Designing a nanobody against Ephrin type-B receptor 3

A tyrosine on one strand of the target stands out at this site, with side chains from both CDR2 and CDR3 of the starting nanobody gathered around it. The target is the ligand-binding domain of Ephrin type-B receptor 3 from Xenopus laevis. All structures and binding effects here are computed predictions, so experiments might show something different.

Target sequence: EETLMDTKWTTSELAWVAYPDSGWEEVSGYDEASNPIRTYQVCNVRDSNQNNWLRTQFIPRQDVQRVYVELKFTVRDCNSLPNLRGSCKETFNFFYYESDSDSASADSPFWMENPYIKVDTIAPDESFSRRDSGRVNTKIRSFGPISRAGFYLAFQDLGACVSLISVRVFFKKCPRTTA

Starting nanobody: DVQLVESGGGLVQPGGSLRLSCAASGRTSSIKVMGWFRQAPGKEREFIGAISLSGGLTYYAVSEKGRFTISRDNSKNTLYLQMNSLRPEDTAVYYCAALRSNFFSLFEEFYDYWGQGTLVTVSS

The two are predicted to dock like this:
């Protein structure tokens, strides 16, 4: 494995782009070894009509064709939350967008599937979330083949209470047998 | 289970100071972060700040720049909120909260345990 990007590499602000700005917020935290980390959180569970997007910085492809992404996160069980008045969710969506340059902005591309390509709906392990709503989940997803100069990752919240603790982007080296 | 009990609220004049306490009891070994929230009449509950119990690191809401200080006494399982230069706008019920993960949150929904609150009134 070789890592292209890991949010745990820096203690400075990640400065990802959130839309609308009332959605995802960057929050300081600590991992289990008490190392400082930067997270993104959203929890507008009492409001209706949530469509909160978060986009990483541009990640150069470095000639890889298949990308792996490790997500560490928590999601609060909706039944454990007081005073719910909105539509509460227990998942969030994971997307990518390929580009030949670092040209994305707050207004471009549009914050929606197409041009963003959905990788998967990300959910906690339901048995753990009912017993320990603060438990950290780890999920790995992949996408490809990719061919442009680089890509963005994006996350969409539709009304869950999510802490996105870390994102690690890597590729797998496959040593070639004698050829 | 964890029990949190706030104390130290009361009436104070503008410009005054007050120190709130939060005593934690029960299964406190599971708690990693403690924090303070407040709720003024007719308003949503507002994050003030939090402290990591393992490292003593603090995080404050931007709006509380320099007037409030969070500290703790490990030997007594007690969290403190020192409030200085109090204003009438600080009138609220102040809540102590705790959570079992190391990740600070400004969202009340992430906190696992709550006290009953203590009323602070800032009025001449």
């Amino acid at each position: 494995e070789e890592t292209l990007m890991d949010t745990k590499w820096t203690t400075s602000e990640l400065a990802w782009v959130a839309y609308p700005d009332s959605g995802w917020e960057e929050v300081s935290g600590y991992d289990e070894a008490s190392n400082p980390i930067r997270t993104y959180q959203v929890c507008n569970v009492r409001d209706s009509n949530q469509n909160n997007w978060l986009r990483t910085q541009f990640i150069p492809r470095q000639d890889v064709q298949r990308v792996y992404v490790e997500l560490k996160f928590t999601v609060r069980d909706c039944n454990s939350l007081p005073n719910l008045r909105g539509s509460c969710k227990e998942t969030f969506n994971f997307f990518y967008y390929e580009s030949d340059s670092d040209s994305a902005s707050a207004d471009s591309p549009f914050w929606m599937e197409n041009p963003y390509i959905k990788v998967d709906t990300i959910a906690p392990d339901e048995s753990f979330s009912r017993r320990d709503s603060g438990r950290v989940n780890t999920k790995i997803r992949s996408f490809g083949p990719i061919s442009r100069a680089g890509f963005y990752l994006a996350f969409q919240d539709l009304g869950a209470c999510v802490s996105l603790i870390s994102v690690r982007v890597f590729f797998k080296k496959c040593p070639r047998t004698t050829a | 289970d964890v029990q949190l009990v706030e104390s130290g609220g009361g009436l104070v004049q503008p410009g005054g100071s007050l120190r709130l306490s939060c005593a934690a009891s029960g299964r406190t070994s599971s708690i990693k972060v403690m924090g303070w929230f407040r709720q003024a009449p007719g308003k949503e509950r507002e994050f003030i700040g939090a402290i990591s119990l393992s490292g003593g690191l603090t995080y404050y809401a931007v709006s509380e720049k320099g007037r409030f200080t969070i500290s703790r006494d490990n030997s007594k399982n007690t969290l403190y909120l020192q409030m200085n230069s109090l204003r009438p706008e600080d009138t609220a019920v102040y809540y102590c909260a705790a959570l079992r993960s190391n990740f600070f949150s400004l969202f009340e929904e992430f906190y696992d345990y709550w006290g009953q609150g203590t009323l602070v009134t800032v009025s001449s």

Residues are numbered sequentially along each chain, without an antibody scheme, which makes that target tyrosine Y30.

Is the S101L/F107Y design predicted to hold the target more tightly than the starting nanobody?

Result: Seemingly yes, and both CDR3 edits carry forward. Binder S101 has no stable contact, whereas leucine reaches target T74 and G134. Binder Y107 keeps the ring's contacts with target Q41, V42 and C43 and adds a hydrogen bond to the G23 backbone. The loop also gains backbone hydrogen bonds to target S28 and Y30. Added packing and polar bonding may both help, but this pair cannot separate them.

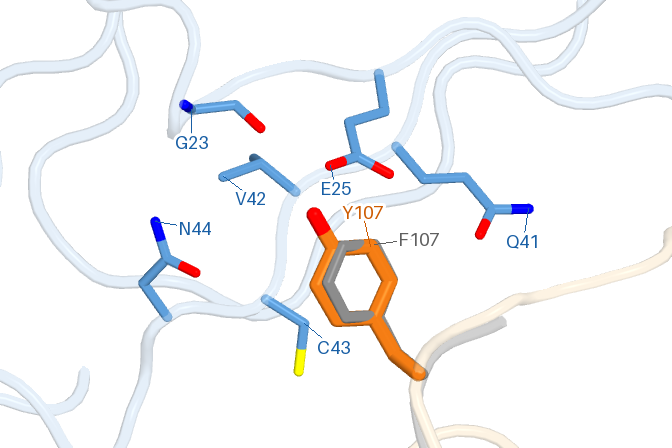
F107Y near target G23, Q41, V42 and C43, with the old side chain gray, the new one orange and target residues blue. Dashes in these pictures mark polar contacts in a single prediction; some don't hold up in repeat predictions, and the text doesn't count them.

Would F103Y/L106P be expected to bind less well than the best design so far?

Result: Yes, less well, so neither CDR3 edit is kept. The binder's ring at 103 stays on target I165 but trades Q41 and S163 for G29 and I37 and T39. Proline at 106 touches target V27, as leucine does. Binder L101 loses target T74 and G134 and meets V136 instead, suggesting that the loop settles less favorably.

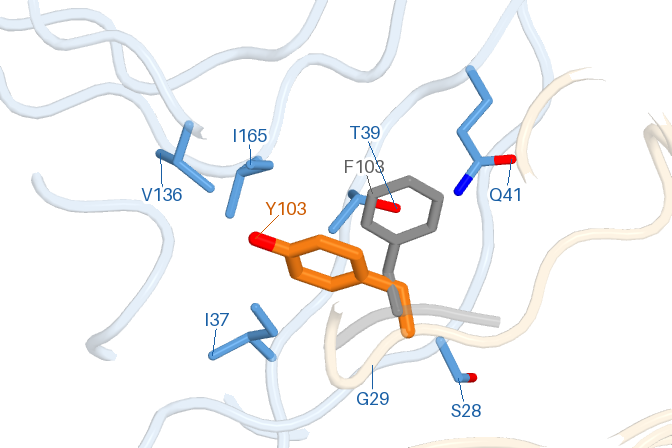
F103Y among target G29, I37, T39, Q41 and I165.

True or false: L106P alone would cost the binder some of its predicted binding.

Result: False; modelled binding is retained, but without a gain the edit is left behind. Proline preserves the contact with target V27. Backbone bonds to target S28 and Y30 disappear while hydrogen bonds to E25 and R130 appear, so the effects of this more rigid residue may roughly cancel.

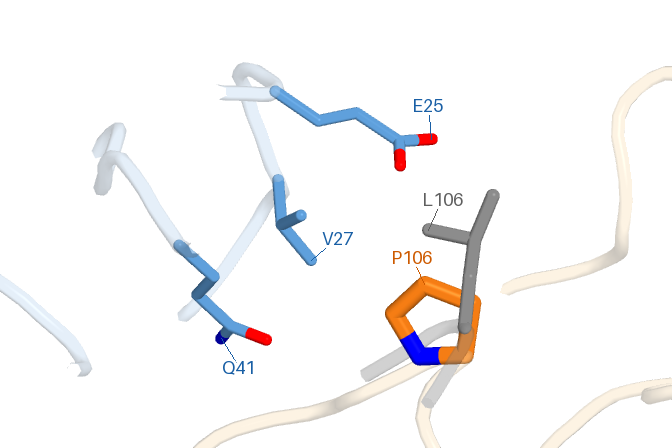
L106P beside target E25, V27 and Q41.

Is Y59N/F104S computed to be worse at binding than the best design so far?

Result: Probably yes, and the pair is dropped. In CDR2, binder Y59 rests on target V27, while the shorter asparagine finds no lasting partner. In CDR3, serine at 104 hydrogen-bonds to target S28 and Q41 but lacks the ring's packing against S28 and Y30. A new salt bridge from binder K32 to target E32 apparently falls short of compensating. Either edit could be responsible.

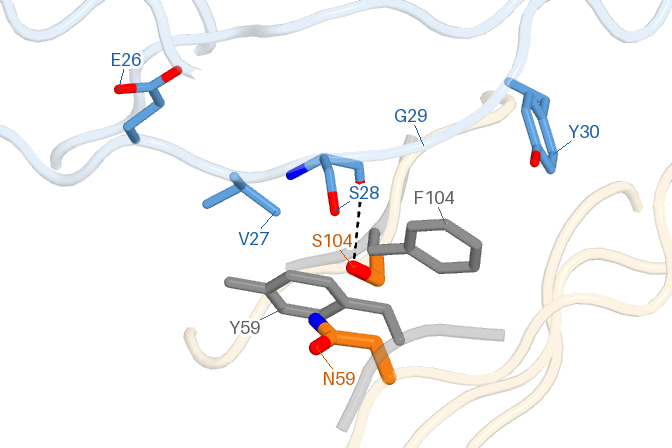
Y59N/F104S alongside target V27, S28 and Y30.

Does E109M grip the target more tightly in the model?

Result: Seemingly not; its grip loosens, and glutamate stays. Both CDR3 side chains touch target C43 and L81, and the backbone bond to R76 persists. Methionine exchanges target V45 for R46 and P82, while binder L101 loses its packing. An acid may be better suited beside the positive target R46, with which binder E109 forms a salt bridge in the starting complex.

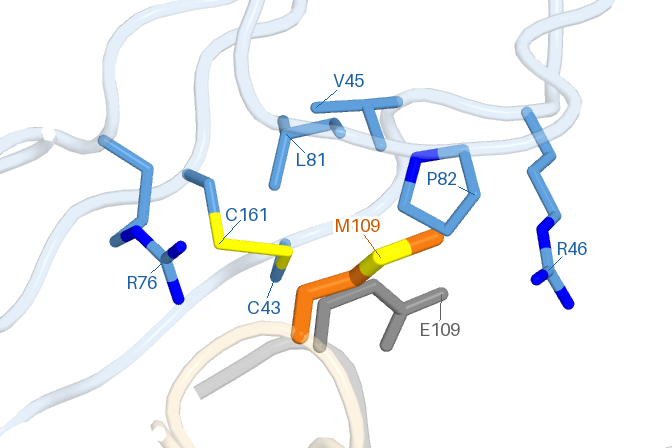
E109M surrounded by target C43, V45, R46, L81 and P82.

Would F103Y alone be predicted to bind less well than the best design so far?

Result: No, about as well, and phenylalanine remains. Tyrosine keeps the contacts with target Q41, S163 and I165 and adds a hydrogen bond to T74, which may only repay the cost of taking its hydroxyl out of water. Since F103Y and L106P are each tolerated, their earlier setback seems to come from combining them.

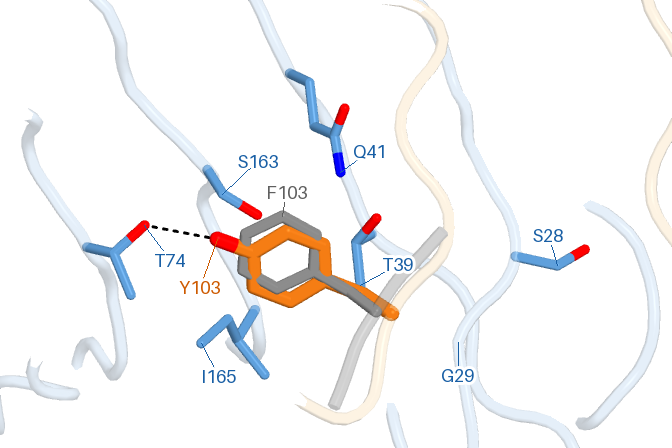
F103Y with target Q41, T74, S163 and I165.

True or false: L53W/L57D would give up some modelled binding.

Result: False; the design gains predicted binding, and both CDR2 edits carry forward. Neither leucine has a steady contact in the preceding best design. Binder D57 now hydrogen-bonds to target Y30, whose hydroxyl is a natural partner for a carboxylate, while binder W53 still has no stable contact. The new bond is the visible explanation, although an indirect contribution from tryptophan remains possible.

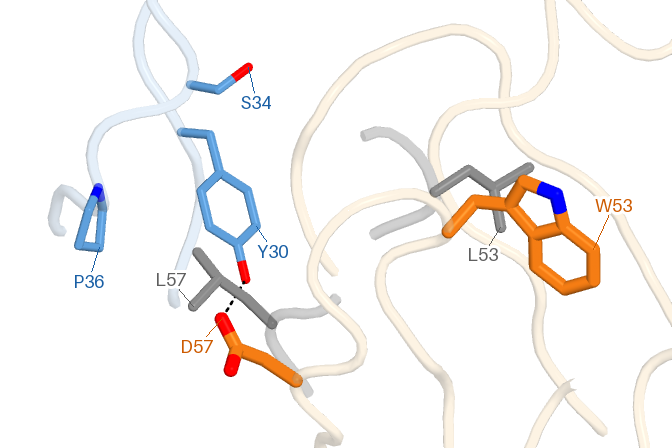
L53W/L57D shown with target Y30, S34 and P36.

Is F104S alone expected to be worse at binding than the best design so far?

Result: No, it is predicted to be better, and the edit is kept. Serine preserves the backbone bonds to target S28 and Q41 and replaces ring packing with a hydrogen bond to Y30. Binder V33 also meets target Y30, and binder S54 and N102 gain hydrogen bonds to target S34 and D31, respectively. A small polar residue may let the loops close around the tyrosine. The probable loss with Y59N/F104S could therefore reflect Y59N or the earlier CDR2 sequence.

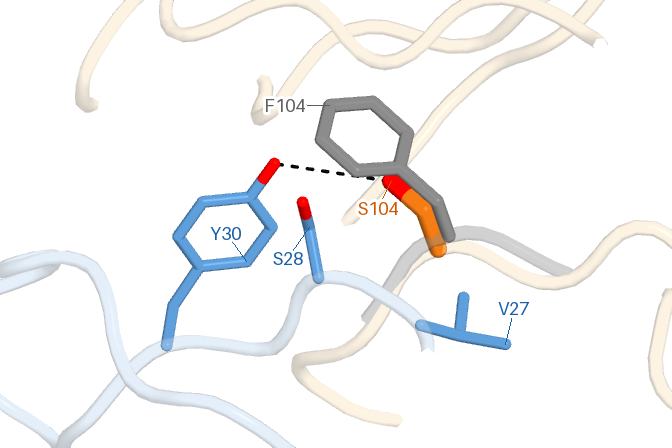
F104S next to target V27, S28 and Y30.

Does Y107H give a tighter predicted hold on the target?

Result: Seemingly not; the hold loosens greatly, so tyrosine stays. Histidine retains target V42 and C43 but loses Q41. Elsewhere, target Y30 loses its contact with binder V33, and its hydrogen bond with binder D57 moves from the side chain to the backbone. The smaller, more polar ring may fill this spot less well than tyrosine or phenylalanine.

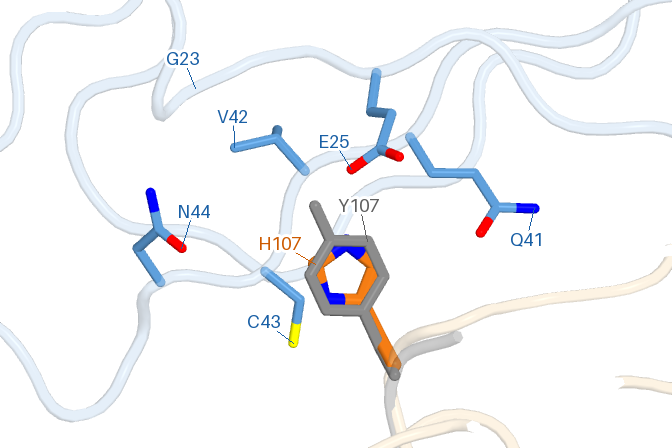
Y107H beside target Q41, V42 and C43.

Would N102Q/E109Q bind less well in the model than the best design so far?

Result: Yes, far less well, and both edits are discarded. Binder N102 lies against target Y30 and hydrogen-bonds to the Y30 and D31 backbones, while binder E109 forms a salt bridge with target R46. The edited nanobody cannot be placed reliably, so its contacts are unknown. Lengthening one side chain and neutralizing the other could each disturb the fit.

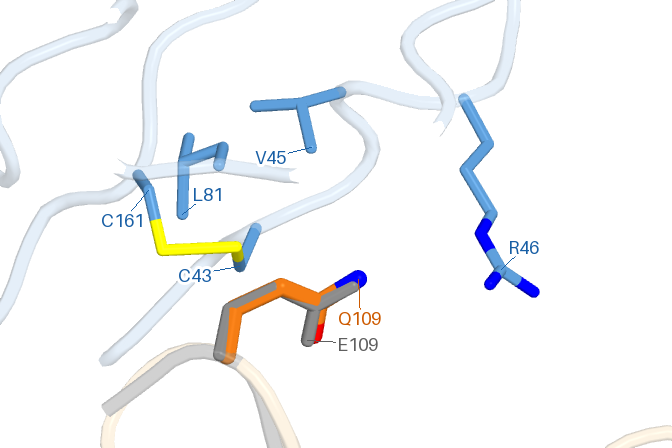
E109Q near target C43, R46 and L81.

True or false: R100Y/L101F would reduce the binder's expected affinity.

Result: True, much of the predicted binding is lost, and the pair is not kept. Beforehand, binder R100 forms a salt bridge with target D132, and binder L101 sits against target T74 and G134. Afterward, no dependable arrangement emerges. Lost charge pairing or crowding by the new rings might explain this.

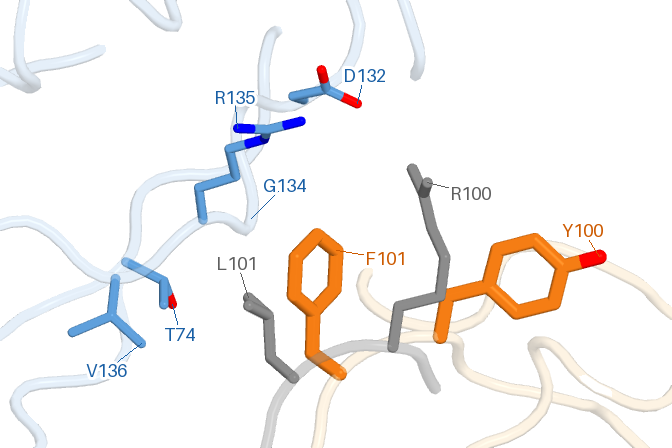
R100Y/L101F with target T74, D132 and G134.

Is S52V/Y107L a worse binder, by prediction, than the best design so far?

Result: Yes, far worse, so neither edit is adopted. Binder S52 in CDR2 touches target Y30, and binder Y107 covers target Q41, V42 and C43. The new complex is too uncertain to read. Branched valine might crowd the target tyrosine, or leucine might be a poor substitute for a flat ring.

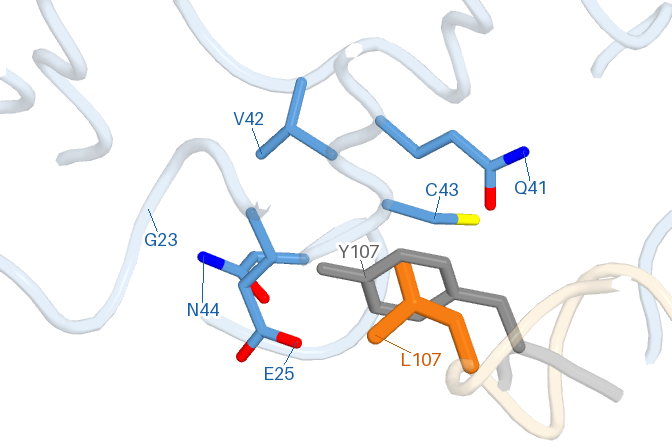
Y107L shown with target Q41, V42 and C43.

Is L101G modelled to hold on to the target more tightly?

Result: Seemingly not; its grip is much looser, and leucine remains. Glycine removes the side chain that meets target T74 and G134, and no trustworthy binding position is found. Lost packing and a more flexible CDR3 are both plausible causes.

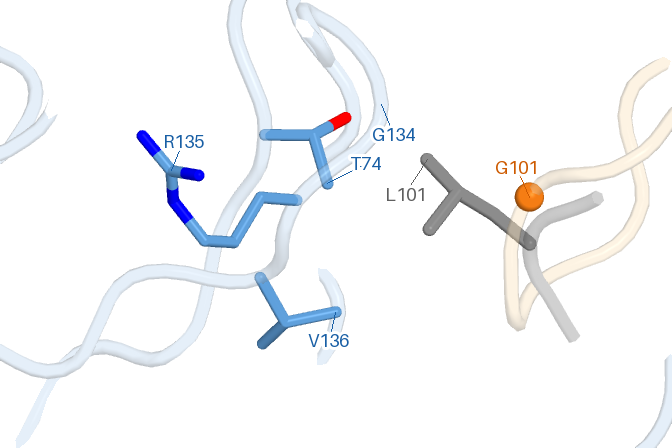
L101G near target T74, G134, R135 and V136.

Would L101N be expected to bind less well than the best design so far?

Result: Yes, far less well, and leucine again stays. The complex is too uncertain to show what replaces the contacts with target T74 and G134. Asparagine is close to leucine in size but polar, so this result and the glycine result together suggest a need for nonpolar bulk.

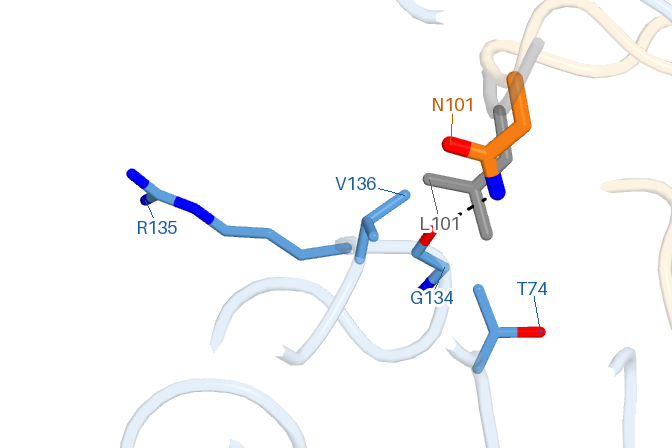
L101N near target T74, G134, R135 and V136.

The best design overall carries L53W/L57D/S101L/F104S/F107Y. It is predicted to bind far better than the starting nanobody, with a confidently modelled interface.

Final nanobody: DVQLVESGGGLVQPGGSLRLSCAASGRTSSIKVMGWFRQAPGKEREFIGAISWSGGDTYYAVSEKGRFTISRDNSKNTLYLQMNSLRPEDTAVYYCAALRLNFSSLYEEFYDYWGQGTLVTVSS

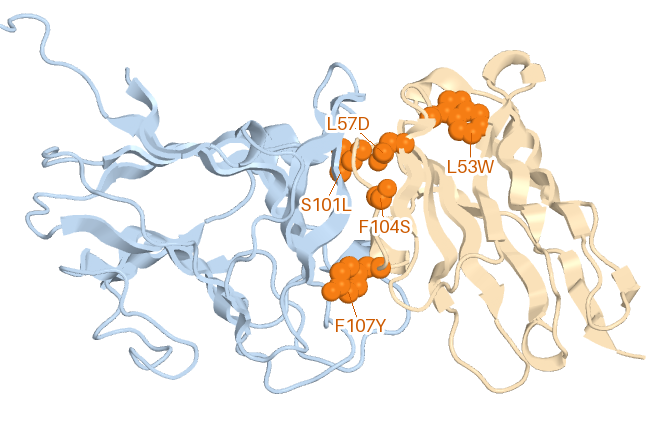
The whole final complex, with the target pale blue, the binder pale orange and side chains that differ from the start as orange spheres.

For this target, the predictions favor an interface carried mainly by CDR3. They favor leucine at binder position 101 against target T74 and G134, phenylalanine or tyrosine at 103 against target S163 and I165, tyrosine at 107 over target Q41 to C43, and glutamate at 109 beside target R46. Binder R100 pairs with target D132 and binder F110 lies on target C161 to S163, though neither is tested alone. Around target Y30, the favored design offers small hydrogen-bonding partners: serine at 104 and aspartate at 57, the latter tested only together with L53W.

The predictions argue against glycine or asparagine at binder position 101, histidine at 107 and methionine at 109. They also caution against assuming that edits tolerated separately, such as F103Y and L106P, will be tolerated together.